The surface our binder covers on xylose isomerase is formed by two helices and the loops beside them. Its middle is rich in alanine and glycine, whose small size leaves the backbone exposed, and around its edge lie a glutamine and several acidic side chains.

The target's sequence is: MARTAIQLYTLREVDSSLDDLLEMVAAAGFDAVEFAGRETKYEPDEVVDMLARNGLEVAGAHVGIEDLEDDPDGLAERYEAMDCTNLICPGMDPRHFESQEGVATAAGRLEVVADALEDTDCTLHYHTHTQEFQQIEGGLAFEGFLAATDVSIELDVGHTLRAGEDPADWLRRLEGRAELVHFADVDVESDESVPLGEGDVDLAACAEAAAEIGADWYVYEYEGADPLTTIDDAAQKLMNLT

We start from this 77-residue minibinder: MDPEERLERLVEFFGNAEGGLEVLASVAERQAKRHFGDDPEAFLKFLELFVRILLEYLEKRDEDDDDDDDLDDDAFH

Here is the predicted structure of the unmutated complex.
């Protein structure tokens, strides 16, 4: 069975309740959501009820590094109550990836959080943008980062391509530590997020690589205009790629 | 990742910069504690492997620098 999700940041500017957004996402054909902060305004049992009514699972949640550091046990308890066990740092200050010391510091901060989560059902992941792929002393910052921590990676194929890197190649290099993959498409020339299939990402190659490494979740994210017009087609395309 | 391969990547990435050895040692120690902290024998074997890989890297780097350098030995003293 296809395991597809949508990162709710895609719908960040849609003026609707979480319950209404979940209904739209389910109607589009996604199996799950990835949370991006709207869920924090509700009690966990309210969110569980919304998910159940719409037949949706939870692939994970983006939670900022400072919140993860502040109360990792409390976050684990809250998200476990919603059957959400993948806690994903969406990114860290780009200055971390400008030096070897910065990379080691970022890795160390994530390791402290991962250690705090060890006795919970939650697993820590890190979501990539472009800053992780900066060339610095010693090589690509991301190579140093991956050597310095065991944290799992949610590779964003669009941001990877924007960084000048081959996302399918990187997915294969992440075997054993990439359970979630962001399928986001981009037009490299304009540097813009575009609906799935309209850009330069070789989605079929990325899906082949994700399948080879055994990724559990193909997650749609789109950051452009009129996102609700994109979700039906995106859900279908992602399902066909699984 | 294979532990030896991880250590090689750590040493190669961090071992090439001034001050990078302190950063490298800190990262290697943290990883040793995380993965082997409850097993003193495994902990020491990991650190011994790290030291061996580091010394081999530094020796190879010094050979490459000697071959390609405009030598200014005073800059290193």
């Amino acid at each position: 069975m296809a395991r597809t999700a949508i990162q709710l940041y895609t719908l960040r500017e849609v003026d609707s309740s979480l319950d209404d957004l979940l209904e739209m996402v389910a109607a589009a054909g996604f199996d799950a959501v990835e949370f991006a902060g709207r869920e924090t305004k509700y009690e966990p049992d309210e969110v569980v009820d919304m998910l159940a009514r719409n037949g949706l699972e939870v692939a994970g949640a983006h939670v900022g590094i400072e919140d993860l550091e502040d109360d990792p046990d409390g976050l684990a308890e809250r998200y476990e109550a919603m059957d959400c066990t993948n806690l994903i740092c969406p990114g860290m200050d780009p200055r971390h990836f400008e030096s070897q010391e910065g990379v080691a510091t970022a890795a160390g901060r994530l390791e402290v959080v991962a250690d705090a989560l060890e006795d919970t059902d939650c697993t820590l992941h890190y979501h990539t943008h472009t800053q992780e792929f900066q060339q610095i002393e010693g090589g690509l910052a991301f190579e140093g980062f991956l050597a310095a921590t065991d944290v799992s990676i949610e590779l964003d194929v669009g941001h990877t391509l924007r960084a000048g890197e081959d996302p399918a190649d990187w997915l294969r290099r992440l075997e054993g530590r990439a359970e979630l993959v962001h399928f986001a498409d981009v037009d490299v020339e304009s540097d813009e997020s575009v609906p799935l299939g309209e850009g330069d990402v070789d989605l079929a190659a990325c899906a082949e690589a994700a399948a080879e490494i055994g990724a559990d979740w193909y997650v749609y994210e789109y950051e452009g205009a009129d996102p609700l017009t994109t979700i039906d087609d995106a859900a279908q395309k992602l399902m066909n790629l699984t | 990742m294979d532990p030896e391969e991880r250590l090689e990547r750590l040493v190669e990435f961090f071992g090439n910069a001034e001050g990078g050895l302190e950063v490298l040692a800190s990262v290697a120690e943290r990883q040793a504690k995380r993965h082997f902290g409850d097993d003193p024998e495994a902990f020491l074997k990991f650190l011994e492997l790290f030291v061996r890989i580091l010394l081999e890297y530094l020796e190879k780097r010094d050979e490459d620098d000697d071959d390609d350098d405009d030598l200014d030995d005073d800059a290193f003293h």

Every structure and outcome here is computed, so what we say about binding is prediction rather than measurement.

Residues numbered 100 and above belong to the target, and lower numbers to the binder. From the binder's first helix, Phe13 lies against Gln100 and the stretch from Ile136 to Gly144, Leu10 and Phe14 cover alanines, and Arg6 pairs with Asp150. From the second, Val23 touches Glu101, Val27, Arg30 and Gln31 gather around Ala148, and Arg34 and His35 reach the acidic edge. Each variant is made from the best design so far, the incumbent, and judged against it.

We begin with Phe13Tyr and Phe14Asn, a variant the calculation strongly disfavors. It yields no reliable pose, so we can reason only from the old contacts. Both phenylalanines lie against Gln100 and small target residues, and adding a hydroxyl to one while replacing the other with an amide plausibly makes that patch costlier to bury.

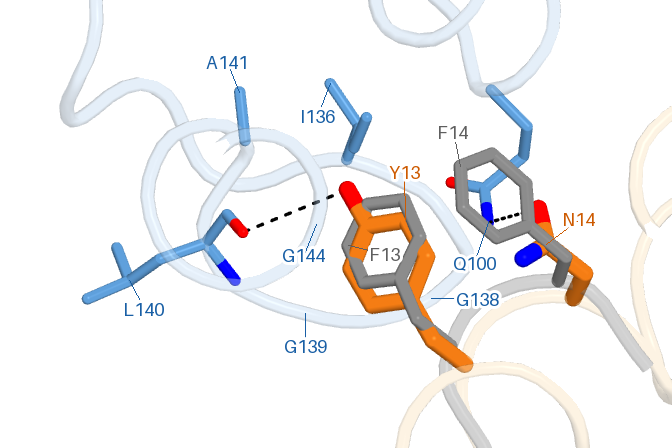
Phe13Tyr and Phe14Asn, with old side chains gray, new ones orange, and target residues including Gln100, Ile136 and Gly144 blue. Dashes in these pictures mark polar contacts in a single prediction; some don't hold up in repeat predictions, and the text doesn't count them.

Phe13His with Arg34Lys is disfavored. Histidine keeps the backbone hydrogen bond to Gln100 and adds one to the backbone of Gly138, but gives up much of the phenylalanine's packing along the loop. Lysine only grazes Glu111 and Asp150, where arginine forms salt bridges with both and with Asp115. Keeping the charge does not preserve those contacts, though either mutation could explain the result.

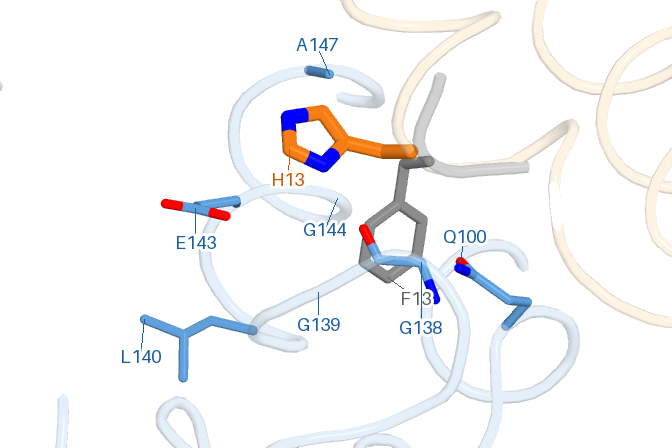
Phe13His beside target residues Gln100, Gly138, Glu143 and Gly144.

Next come Val27Trp and Arg30Tyr, and the calculation disfavors them. In the incumbent, Val27 rests on Ala148, while Arg30 lies across Gly108 and Glu111. The variant cannot be placed with confidence, so it is only an inference that these large rings crowd the space between the helices.

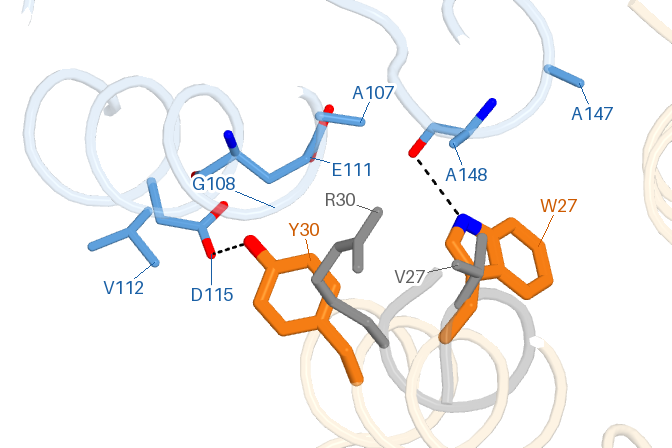
Arg30Tyr and Val27Trp near target residues Gly108, Glu111 and Ala148.

Val23Leu with Gln31Leu is favored and becomes the incumbent. Where valine touches only Glu101, the longer Leu23 also reaches Gln100 and Ala104. Leu31 surrenders the glutamine's hydrogen bond to the backbone of Ala148 and makes only glancing contact nearby. Broader nonpolar coverage may outweigh the lost bond, but we cannot divide the credit between the leucines.

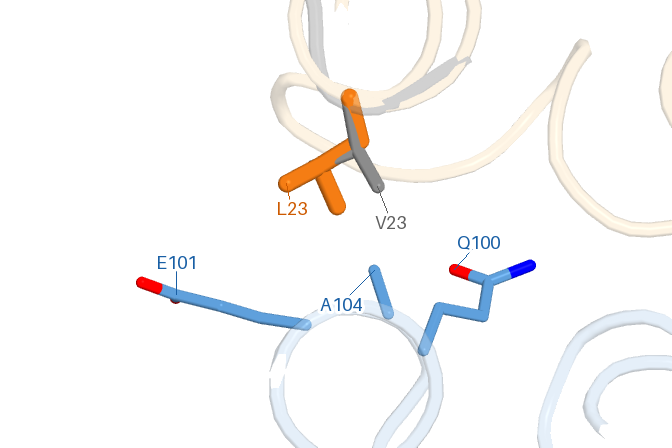
Val23Leu with target residues Gln100, Glu101 and Ala104.

Now take Arg6Gln, Leu21Arg and His35Arg, which the calculation favors, so all three carry forward. Gln6 still bonds to the backbone of Ala147 and trades its salt bridge with Asp150 for a hydrogen bond. Position 35 makes the opposite trade, and Arg21 finds no lasting partner. In effect, the positive charge serving Asp150 moves to the second helix. That might help because Arg6, in the starting model, sits near the target's like-charged Arg177.

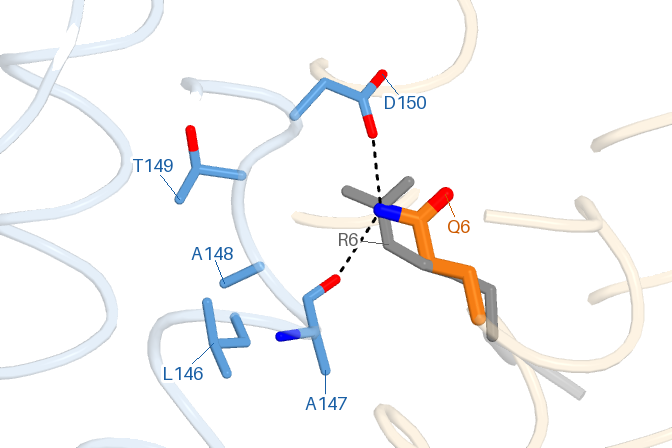
Arg6Gln beside the target stretch from Leu146 to Asp150.

Val27Ala with Arg30Glu is strongly disfavored. Both positions lose their hold on the target, and Leu31 slips off Ala148 and Thr149, where it has settled in the incumbent. Alanine is probably too short to reach Ala148, while glutamate brings a negative charge toward Glu111 in place of a complementary positive one.

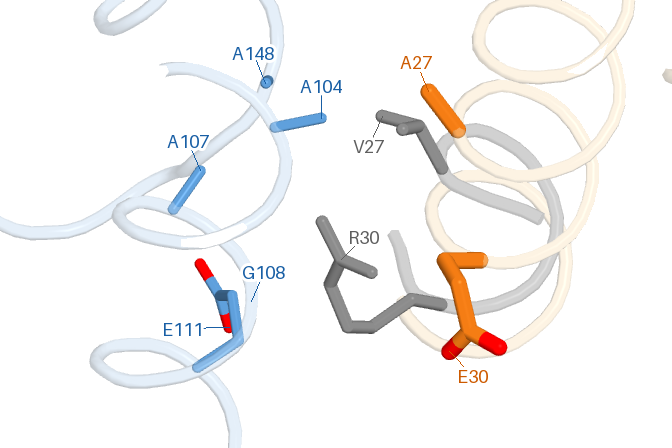
Arg30Glu and Val27Ala with target residues Ala104, Gly108, Glu111 and Ala148.

For Leu10Gln and Leu31Phe, the result is a variant disfavored by a wide margin. Gln10 gains a hydrogen bond to the backbone of Ala147 but no longer covers Ala148, and Phe31 fails to keep the leucine's contacts with Ala148 and Thr149. Both mutations thus withdraw packing from the same alanine, a loss the new hydrogen bond apparently cannot repay.

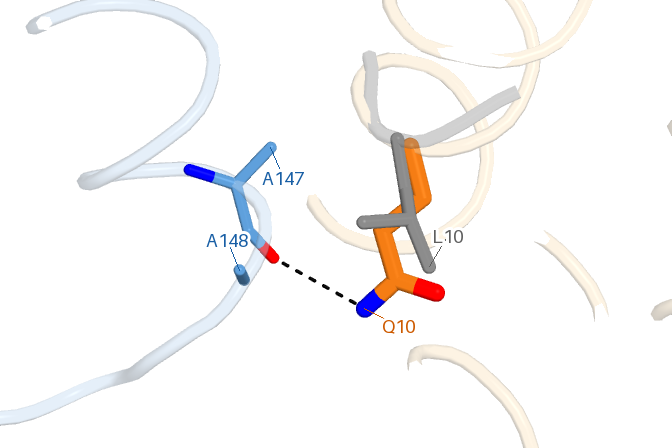
Leu10Gln beside target residues Ala147 and Ala148.

Ala17Ser together with Val27Ile is favored, and this variant takes over as incumbent. In the binder's loop, Ser17 exchanges alanine's contact with Glu137 for a hydrogen bond to Gln100, although Gly20 loses its own bond to that residue. Ile27 keeps Ala148 and, with its extra carbon, reaches Ala104, which Leu23 also touches in this model. Either the new polar contact or the fuller packing could account for the gain.

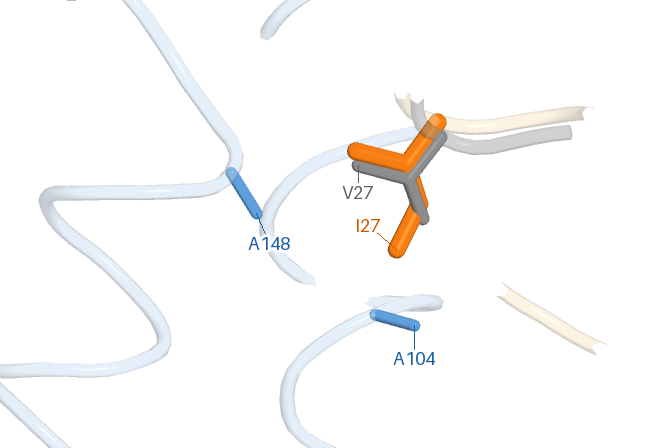
Val27Ile with target residues Ala104 and Ala148.

With Phe13Leu and Ile27Thr, the design is heavily disfavored. Leu13 retains the backbone bond to Gln100, but its packing shrinks from the ring's broad footprint to Glu143 alone. Thr27 holds Ala148 and loses Ala104. Leucine seems a poor substitute for a flat ring over glycines, and threonine puts a hydroxyl into a nonpolar spot.

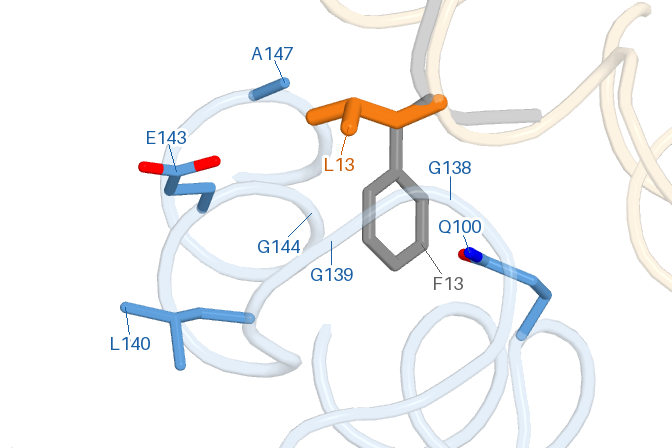
Phe13Leu near target residues Gln100, Gly139, Glu143 and Gly144.

Leu44Ala and His77Asn come out about even, and the incumbent stays. Position 44 is in the binder's third helix and position 77 ends the chain, and neither has a stable target contact before or after. A salt bridge appears between Lys33 and Asp115 without evident benefit.

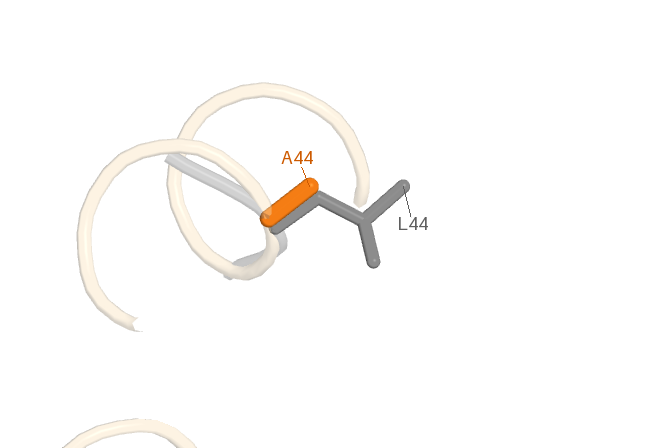
Leu44Ala, with no target residue close enough to draw.

Asp70Glu with Asp72Lys leaves the calculation indifferent, and neither is kept. Both sit in the binder's acidic tail and make no steady contact with the target, which probably explains why even a charge reversal passes unnoticed.

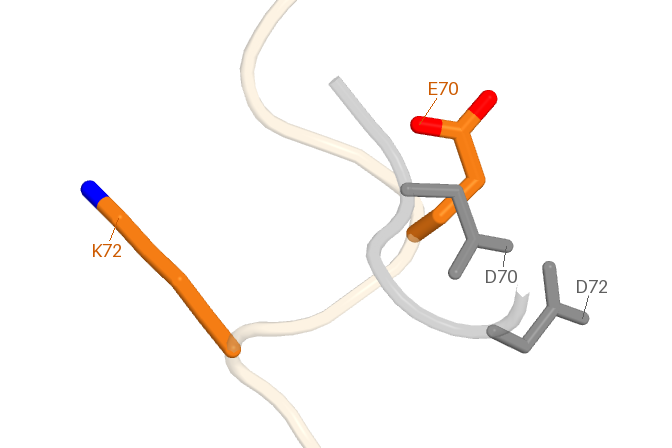
Asp70Glu and Asp72Lys, with the old binder laid onto the new pose and no target residue in range.

Combine Phe13Leu, Ile27Phe and Leu31Ser, and the calculation strongly disfavors the variant. There is no trustworthy pose to inspect. We can say that it removes the ring from the target's glycine-rich loop, adds bulk where isoleucine spans Ala104 and Ala148, and puts a small polar group where leucine covers Ala148 and Thr149. Any of these might be costly.

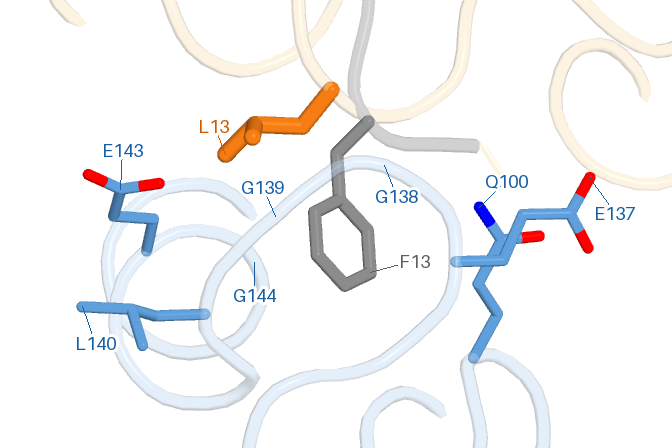
Phe13Leu with target residues including Gln100, Glu137, Gly138 and Gly144.

Gln6Tyr plus Leu10Ile is sharply disfavored. Tyrosine reproduces the glutamine's contacts with Ala147 and Asp150, while Ile10 keeps Ala147 but loses Ala148. Farther along, Phe14 leaves Ala104 and Asn16 loses its hydrogen bond to Gln100. Isoleucine branches closer to the backbone than leucine and may seat the helix differently, although these modest changes do not fully explain so large a drop.

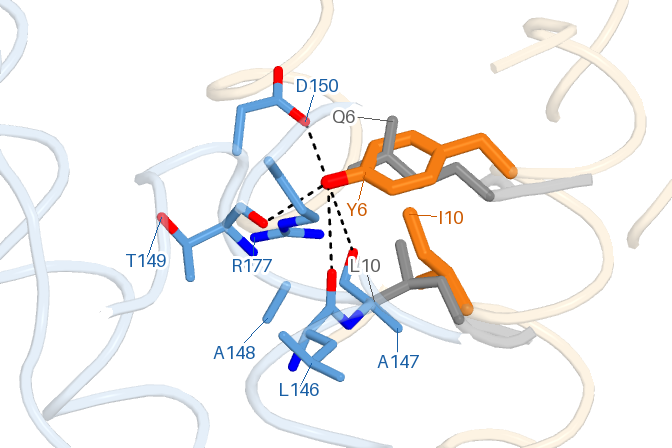
Gln6Tyr and Leu10Ile near target residues Ala147, Ala148, Asp150 and Arg177.

Asp67Ser with Asp72Lys is neither favored nor disfavored, so the incumbent stands. The tail becomes less negative, but these positions engage the target in neither form.

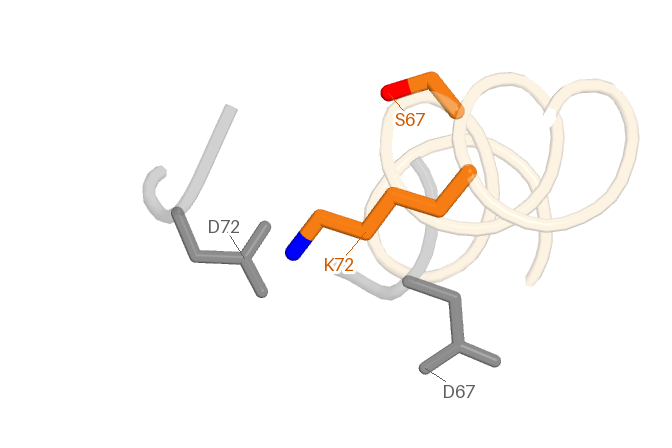
Asp67Ser and Asp72Lys, with the old binder overlaid on the new pose and no target residue near enough to show.

Phe14Lys, Arg30Leu and Arg34Tyr together are strongly disfavored, and the binder's placement becomes uncertain. In the incumbent, Phe14 covers Gln100 and Ala104, and both arginines lie against Glu111, with Arg34 forming a salt bridge. The likely trouble is that charge enters a packed patch just as it leaves the acidic edge that complements it.

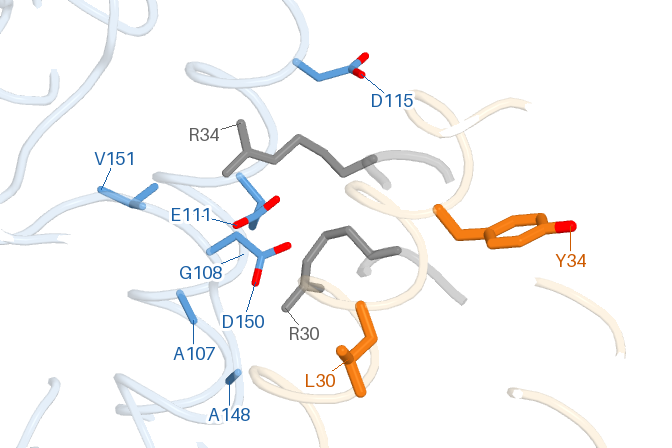
Arg34Tyr and Arg30Leu, with the variant laid onto the earlier design's pose, near target residues Glu111, Asp115 and Asp150.

Leu24Ala with Ser26Pro is roughly neutral and is not carried forward. Both lie in the second helix without lasting target contacts. Proline usually strains a helix, and Asn16 and Ser17 both lose their hydrogen bonds to Gln100, so we might have expected a penalty. Its absence suggests that those loop bonds contribute little.

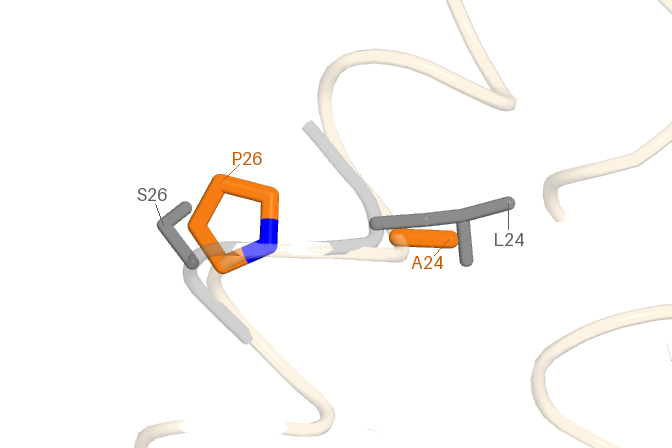
Leu24Ala and Ser26Pro, with no target residue within drawing distance.

Asp72Lys paired with Ala75Gln makes no appreciable difference, and we keep the incumbent. These are tail positions again, and neither the old side chains nor the new ones settle against the target.

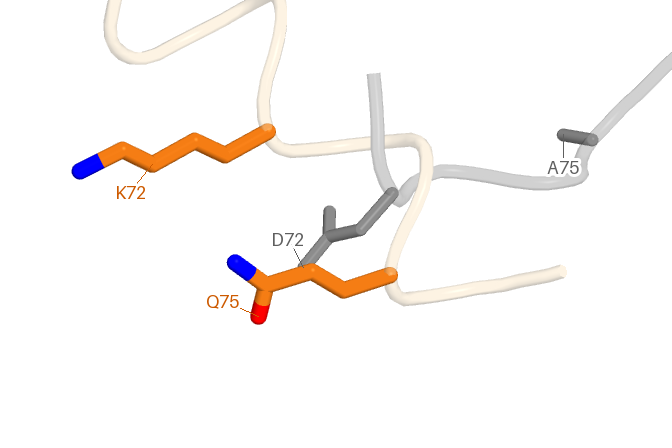
Asp72Lys and Ala75Gln, with the old binder placed on the new pose and no target residue close by.

Leu10Ile with Arg34Ser is disfavored by the calculation. Ile10 again misses Ala148, and Phe13 loses packing against Gln100 and Ala141 while picking up Glu143. Ser34 forms hydrogen bonds to Glu111 and Asp115 but lacks arginine's packing and salt bridge with Glu111. Either the thinner alanine coverage or the missing charge could be responsible.

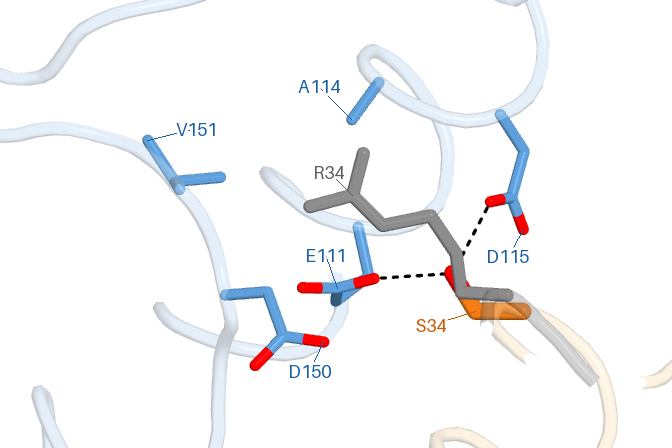
Arg34Ser with target residues Glu111, Asp115 and Asp150.

The best design overall therefore carries Arg6Gln, Ala17Ser, Leu21Arg, Val23Leu, Val27Ile, Gln31Leu and His35Arg. The calculation strongly favors it over the start and predicts its interface with confidence.

Its sequence is: MDPEEQLERLVEFFGNSEGGRELLASIAERLAKRRFGDDPEAFLKFLELFVRILLEYLEKRDEDDDDDDDLDDDAFH

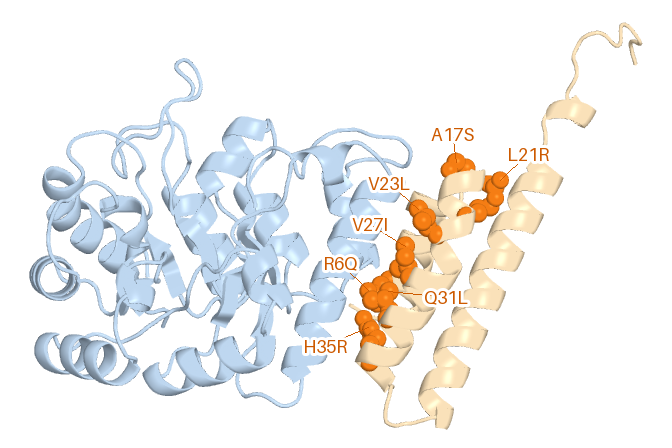
The whole final complex, with the target pale blue, the binder pale orange, and side chains that differ from the start as orange spheres.

So what does this target want? Because the mutations always come in groups, each preference is an inference. The predictions favor a closely fitted nonpolar center: Phe13 over the loop around Gly138 and Gly139, Phe14 against Gln100 and Ala104, and Leu10, Leu23, Ile27 and Leu31 covering Ala104, Ala147 and Ala148 between them. Along the acidic edge they favor arginines, with Arg30 and Arg34 at Glu111 and Arg35 at Asp150, joined there by a neutral hydrogen-bonding Gln6.

They disfavor designs that replace the phenylalanines, uncover Ala148, put aromatic bulk or small or polar groups at positions 27 and 31, or take the arginines away from Glu111, and they are indifferent to the tail mutations tried. For stronger predicted binding, keep the rings on the first helix, cover the target's alanines with medium-sized aliphatic side chains, and meet its acids with arginine.